Researcher: The target is a DRBM domain-containing protein from Agaricineae: MSALTGTNRLNSYLQERGRMSSLSWVESWAGPPHAKTFTCICKIDGKAFGEGQGPKKHIAKDLAADAAWAVLIAAAGGGSS

The starting nanobody, numbered sequentially rather than by an antibody scheme, is: EVQLVESGGGLVQAGGFLRLSCELRGSISGRSVVAWFRQAPGKEREFVAGMSSTSWAAEFVKGRFTISRDNAKSTVYLQMSSLKPEDTAIYFCARIVLILSPDFSPVDVYWGRGTQVTVSS

Co-folded model of the target and the binder:
């Protein structure tokens, strides 16, 4: 594994669980050509689980992946209380 | 210590609105996601909406629920409108700490106790 966060972490999580086919992305951008803001939405089973924004597509995608990973971890019932 | 305290639940008629609050107590190093989940009797807990640097919502509440934050009050809100009987559930807020490790252990997820929302027809 090359990264501790971002899309690499999410991909590893889903691959270990046989859920790679559940993953899809919605990518868009806005703003002037020299100051674009990219938005990525990470979907799991067609449902929006995470969103990120950044000045570059890969930055927005990694943030969306981190958000989706966080939601997946919480939904799996893990965590302290 | 990290604590989450939900409030704002109650009984409301269909078509009505409620605003749930999640007060975030304690400090966390690094980035975190704050999310709302809900659980109806006999059903699995399901994701409703989340927030970090941006906000997003599950498809079944699109256009009806909005998540927002007031940093001065350390509080995250879930604004619920056009409520339906199907929205009846216990609503929980959660804070998920983004850990640098890829092994998913240790994972810090903090849950509130939940607040009941009941939507009558």
């Amino acid at each position: 594994m090359s990264a501790l966060t971002g899309t690499n972490r999410l991909n590893s999580y889903l691959q270990e669980r046989g859920r790679m086919s559940s993953l899809s992305w919605v990518e868009s951008w806005a703003g002037p050509p020299h100051a674009k803001t990219f938005t990525c939405i990470c979907k799991i089973d067609g449902k929006a689980f995470g969103e990120g924004q950044g000045p570059k597509k890969h930055i927005a995608k990694d943030l969306a992946a981190d958000a989706a990973w966080a939601v997946l971890i919480a939904a799996a019932g893990g965590g302290s209380s | 210590e990290v604590q989450l305290v939900e409030s704002g639940g109650g009984l409301v008629q269909a078509g009505g609105f409620l605003r749930l609050s999640c007060e975030l107590r304690g400090s966390i190093s690094g980035r975190s996601v704050v999310a709302w989940f809900r659980q109806a009797p006999g059903k699995e807990r399901e994701f409703v909406a989340g927030m970090s640097s941006t906000s997003w919502a599950a498809e079944f509440v699109k256009g009806r629920f909005t998540i927002s934050r007031d940093n001065a009050k350390s509080t995250v809100y879930l604004q619920m409108s056009s409520l339906k009987p199907e929205d009846t559930a216990i609503y929980f807020c959660a804070r998920i700490v983004l850990i640098l490790s890829p092994d998913f252990s240790p994972v810090d997820v903090y849950w509130g106790r939940g607040t009941q929302v009941t939507v009558s027809s």

Modeller: Every structure and binding outcome here comes from computation, not measurement.

Researcher: In the binder's CDR2, A58 grazes target A48. Does A58P leave predicted binding intact?

Modeller: Yes, and it improves it, so this variant becomes the reference. Proline rests against K47 on a target strand. Its ring probably adds contact while stiffening the loop.

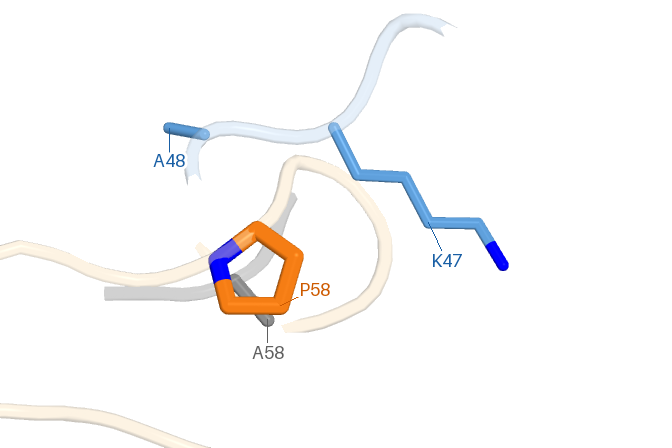
A58P beside target K47 and A48, with old side chains gray, new ones orange and target residues blue. The close-ups each come from a single predicted structure, whose polar contacts are dashed; the description keeps to bonds found in a majority of the models.

Researcher: Binder E59 brushes target K43, G46 and A48, while I96 in CDR3 sits against helical A70 and A74. Is E59Q/I96Y predicted to outperform the reference?

Modeller: No, it falls far short, with no reliable pose. Tyrosine may be too bulky against those alanines, though the lost charge at 59 could also matter.

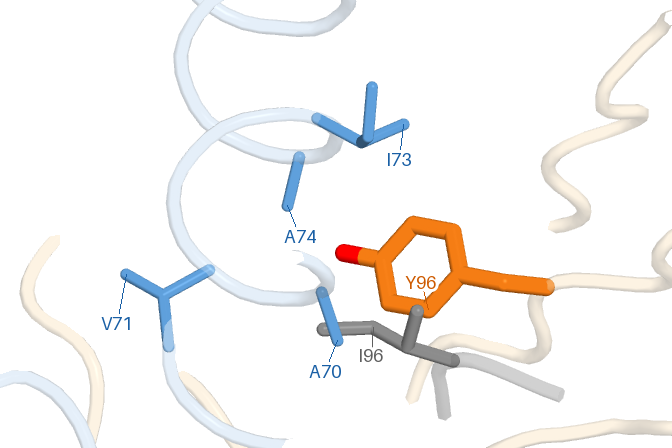
I96Y with target A70, V71, I73 and A74.

Researcher: CDR3 residues S105 and P106 make no steady target contact. Does S105G/P106R improve predicted binding?

Modeller: Yes, and both mutations are kept. G105 only skims target R9 and W69, and R106 skims W69. However, binder L100 now lies against both, and I96 reaches target V71. The pair may let the loop settle more closely.

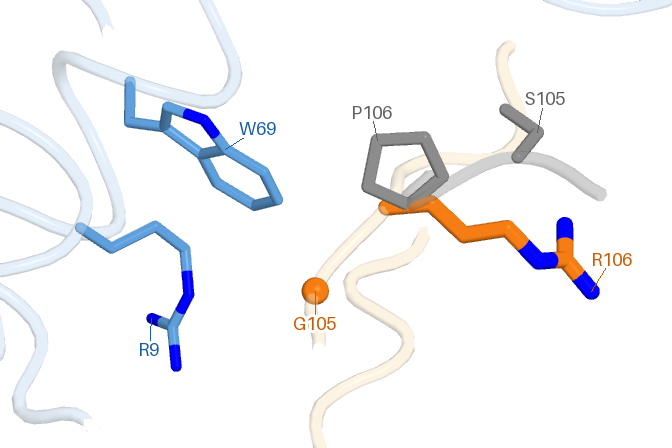
S105G/P106R near target R9 and W69, with the old binder laid onto the new pose.

Researcher: Binder R106 has that light touch, and Y110 grazes target S80. Does R106F/Y110N preserve predicted binding?

Modeller: Yes, it is essentially untouched, and the reference stays. F106 still skims W69, while N110 has no steady partner. The pose shifts: binder F47 gains a backbone hydrogen bond to target K47, while binder W56 loses its bond to target F49, among other losses. These changes may offset each other.

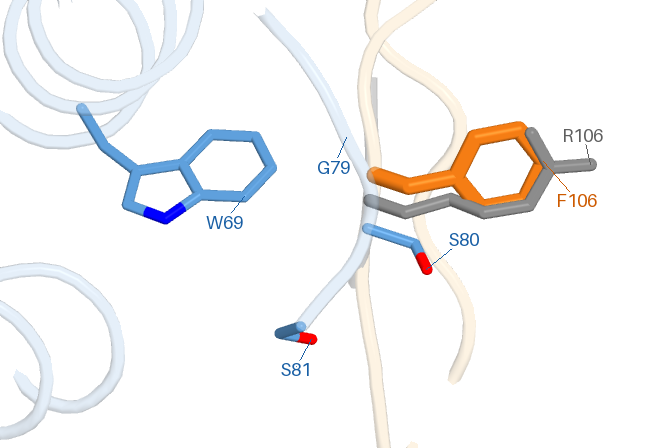
R106F with target W69, G79, S80 and S81.

Researcher: A57 in CDR2 brushes target A48, and R106 brushes W69. Is A57S/R106L expected to beat the reference?

Modeller: No, they perform alike. S57 loses its contact and L106 keeps the light one. Binder E46 gains a salt bridge with target K47, but framework F37 leaves target V71 and A74. Position 106 apparently need not be charged.

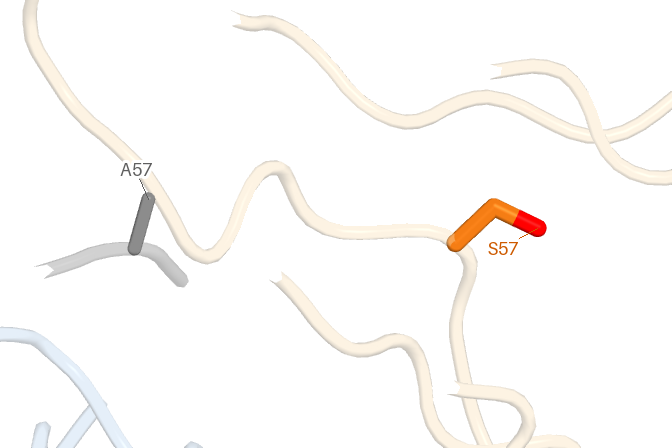
A57S, with the old binder laid onto the new pose and no target residue close enough to draw.

Researcher: Binder W56 covers target F49, G50, E51 and A67 and hydrogen-bonds to the F49 backbone. G105 skims R9 and W69. Does W56H/G105Y improve predicted binding?

Modeller: No, it's roughly neutral. H56 trades those contacts for a hydrogen bond to target Q53, while Y105 leans on R9 and W69. The tyrosine might compensate for the smaller ring at 56, but their effects aren't separated.

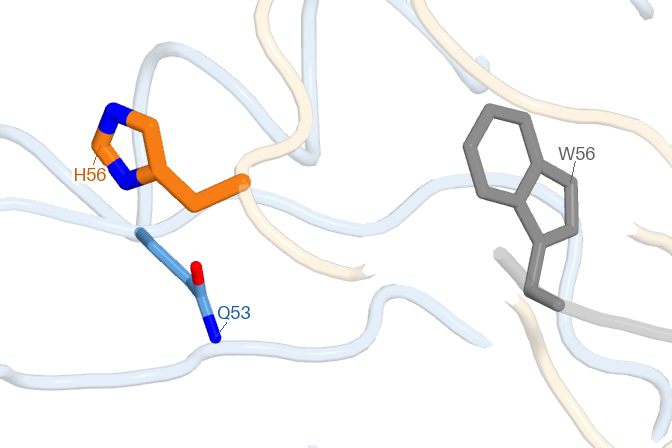
W56H and target Q53, with the old binder laid onto the new pose.

Researcher: G105Y/D108H replaces that glycine again, along with a CDR3 aspartate grazing target S80. Does predicted binding hold?

Modeller: Yes, it stays about level. Y105 contacts target L4, R9 and W69, and H108 has no steady contact. Binder P102 loses its hold on target A3 and L4, and binder R31 approaches the like-charged R9, possibly cancelling any gain.

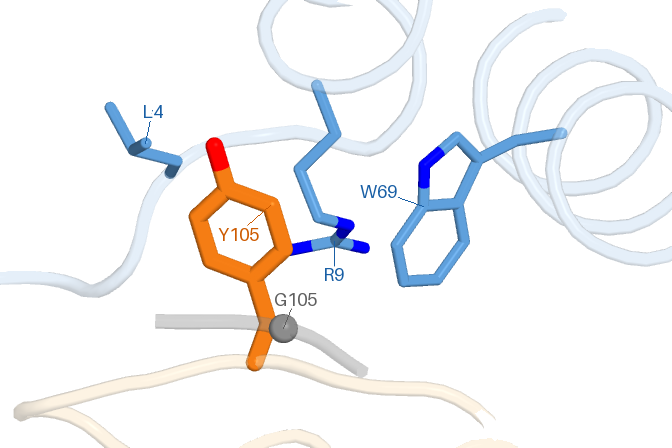
G105Y with target L4, R9 and W69.

Researcher: S55 in CDR2 just reaches target E51, and S101 in CDR3 just reaches R9. Does S55Y/S101D outperform the reference in the predictions?

Modeller: No, they are comparable. Y55 lies against target Q53, but D101 forms no salt bridge with R9. The pose shifts, with binder F47 engaging target K47 and F37 leaving the helix, which looks like an even exchange.

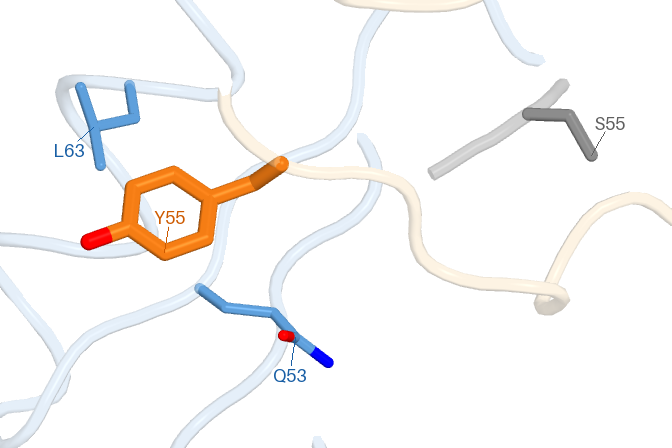
S55Y with target Q53 and L63, the old binder laid onto the new pose.

Researcher: Binder V107 nestles against target W69, A70 and I73, while S55 grazes E51. Does S55A/V107F improve predicted binding?

Modeller: No, it makes it much worse. Both new residues keep the same partners, but binder I96 loses target V71. Phenylalanine may prop CDR3 away from the helix, though the contacts hardly explain so large a drop, and S55A may contribute.

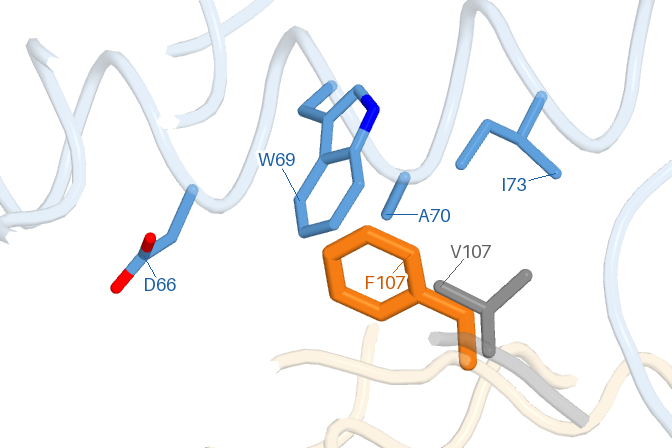
V107F with target D66, W69, A70 and I73.

Researcher: Binder I96 touches target A70, V71 and A74. V109 touches A74 and shares a backbone hydrogen bond with S80. Does I96W/V109S leave predicted binding intact?

Modeller: No, it impairs it severely, and no dependable pose emerges. This second aromatic at 96 again suggests crowding, although serine also removes a nonpolar side chain from beside A74.

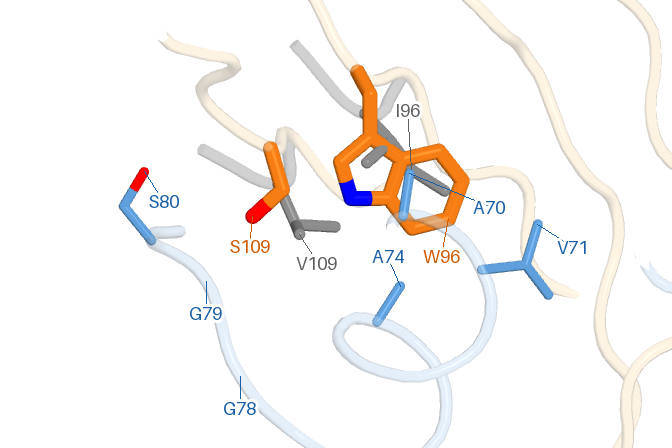
I96W/V109S laid onto the earlier design's pose, with target A70, V71, A74 and G78 to S80.

Researcher: S55A/P58A changes the binder serine near target E51 and the proline resting on K47. Is it predicted to surpass the reference?

Modeller: No, it underperforms. A55 still grazes E51, A58 only brushes A48, and binder F47 loses target F49. That fits the earlier benefit of proline alone, though S55A could share the blame.

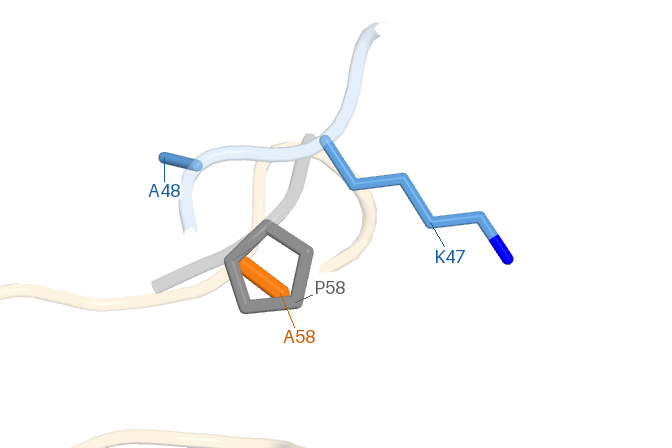
P58A with target K47 and A48.

Researcher: V33 in CDR1 sits against target A67, and G105 skims R9 and W69. Does V33P/G105N improve predicted binding?

Modeller: No, it is far worse, without a trustworthy pose. Since 105 has accommodated tyrosine, I suspect proline distorts the backbone at 33, but neither mutation appears alone.

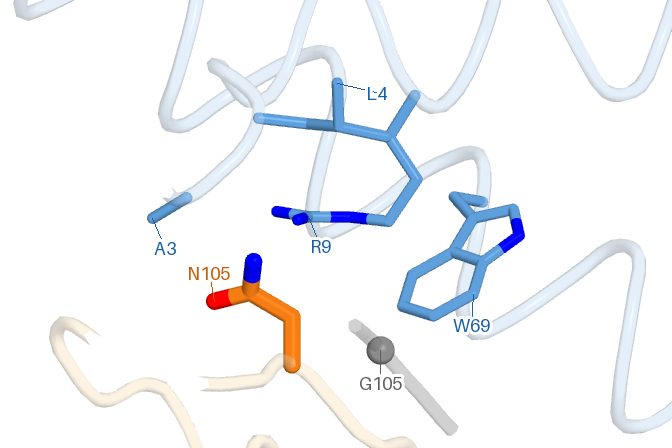
G105N with target A3, L4, R9 and W69.

Researcher: Binder I96 meets target A70, V71 and A74, and F104 lightly touches L4 and R9. Does predicted binding survive I96L/F104M?

Modeller: Yes, essentially unchanged. Both keep their partners, while binder R31 gains target L63 and L100 loses R9. Leucine matches isoleucine in size, so it plausibly fits where the aromatics may not.

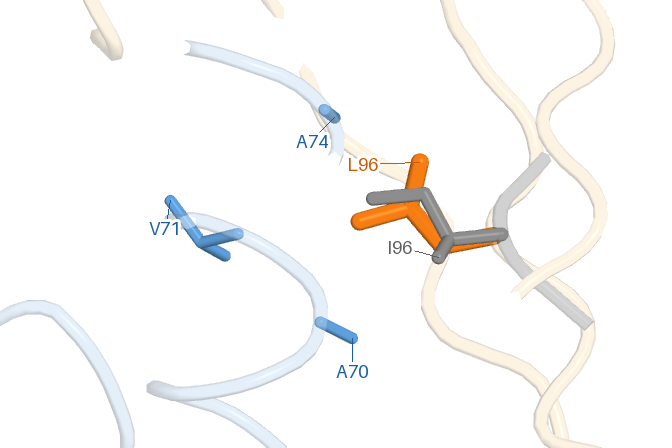
I96L with target A70, V71 and A74.

Researcher: P102 in CDR3 contacts target A3 and forms a backbone hydrogen bond with L4. Is P102L expected to outperform the reference?

Modeller: No, they perform alike. Leucine loses A3 but keeps the hydrogen bond, so the proline ring seems dispensable.

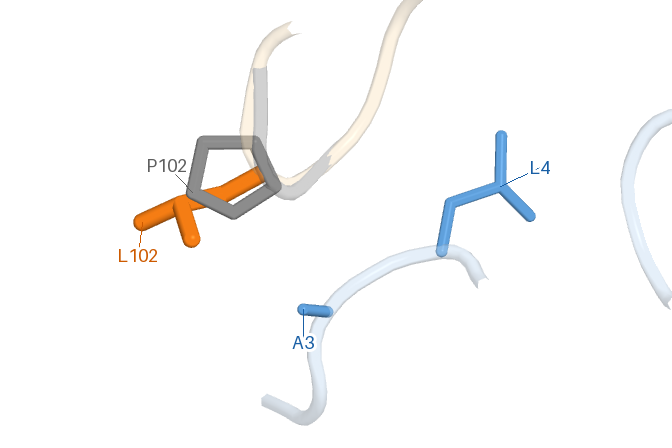
P102L with target A3 and L4.

Researcher: Binder L100 lies against target R9 and W69, and S101 grazes R9. Does L100I/S101R improve predicted binding?

Modeller: No, it's about neutral. I100 keeps R9 but loses W69, and R101 has no steady contact. Position 101 has now accepted either charge, suggesting it contributes little.

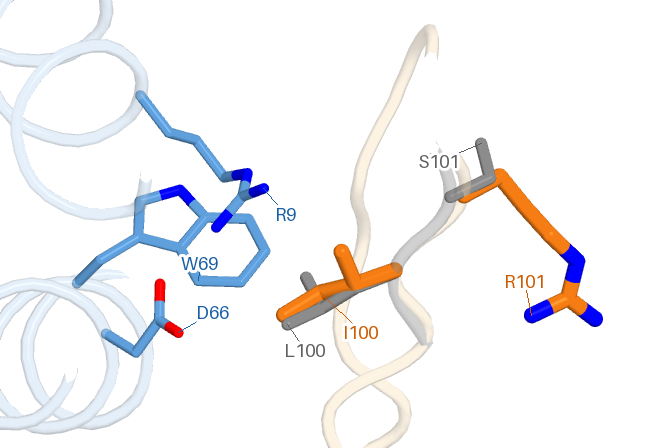
L100I/S101R with target R9, D66 and W69.

Researcher: V34 in CDR1 has no steady target contact, and D103 in CDR3 brushes target L4. Does V34M/D103P leave predicted binding intact?

Modeller: Yes, and it improves it, giving a new reference. M34 stays out of contact and P103 only grazes target M1 and L4. Binder P102 gains M1 and S2, and F104 settles against L4, although P102's backbone bond and F37's contact with target V71 disappear. Proline may shape the loop to suit the target's N-terminus, or methionine may help from within the fold.

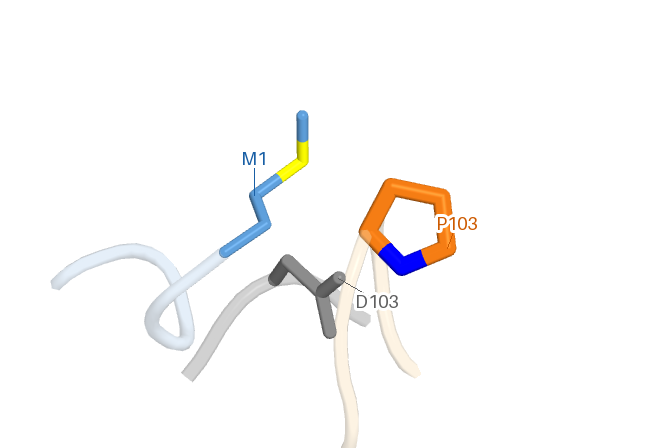
D103P with target M1.

Researcher: Binder F104 now rests on target L4, with a backbone hydrogen bond to R9, and I96 still meets A70, V71 and A74. Does I96L/F104S beat this reference in the predictions?

Modeller: No, they are about equal, so neither mutation is kept. L96 retains its contacts, and S104 loses L4 but keeps the bond to R9. The backbone at 104 may matter more than the ring.

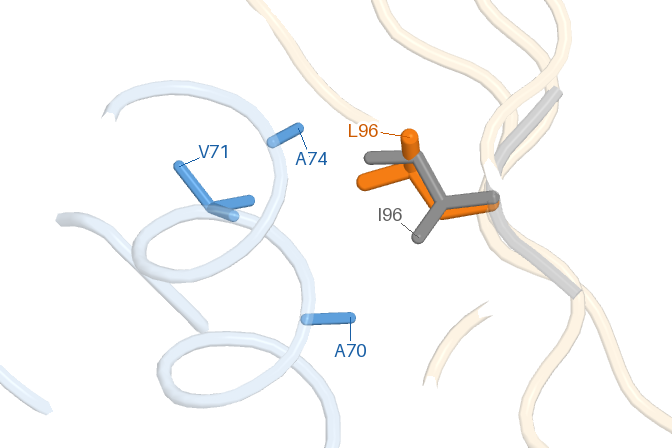
I96L against target A70, V71 and A74.

Researcher: Which design is best overall?

Modeller: V34M/A58P/D103P/S105G/P106R has a confidently modelled interface and is predicted to bind far better than the start. Its sequence is: EVQLVESGGGLVQAGGFLRLSCELRGSISGRSVMAWFRQAPGKEREFVAGMSSTSWAPEFVKGRFTISRDNAKSTVYLQMSSLKPEDTAIYFCARIVLILSPPFGRVDVYWGRGTQVTVSS

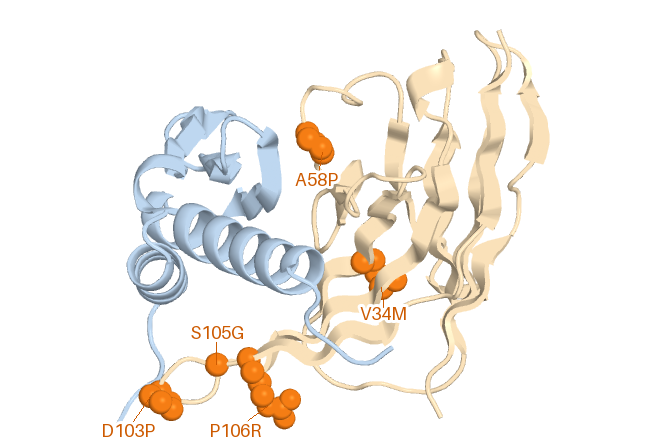
The final complex, with the target pale blue, the binder pale orange and side chains that differ from the start as orange spheres.

Researcher: What does this target want from a binder?

Modeller: The predictions favor nonpolar cover for its alanine-rich helix, from A67 to A75. Binder V33, I96, L98, V107 and V109 supply aliphatic side chains, flanked by framework aromatics F37, F47 and W111. Binder R31 adds a salt bridge to target D66. Along the target's strands, W56 covers F49 to E51, T54 hydrogen-bonds to E51, and P58 meets K47. Only that proline's benefit is shown in isolation, and several of these positions are never varied.

The predictions also favor a CDR3 that brings L100 against target R9 and W69 and residues 102 to 104 against the N-terminus. Loop shape seems to count for more there than side-chain identity, since 101, 102, 104 and 106 tolerate substitution.

Keep 96 isoleucine or leucine, and avoid aromatics at 96 or 107, proline at 33 and serine at 109. Be wary of alanine at 55 too. Each of these warnings comes from paired mutations, so the individual culprits remain inferred.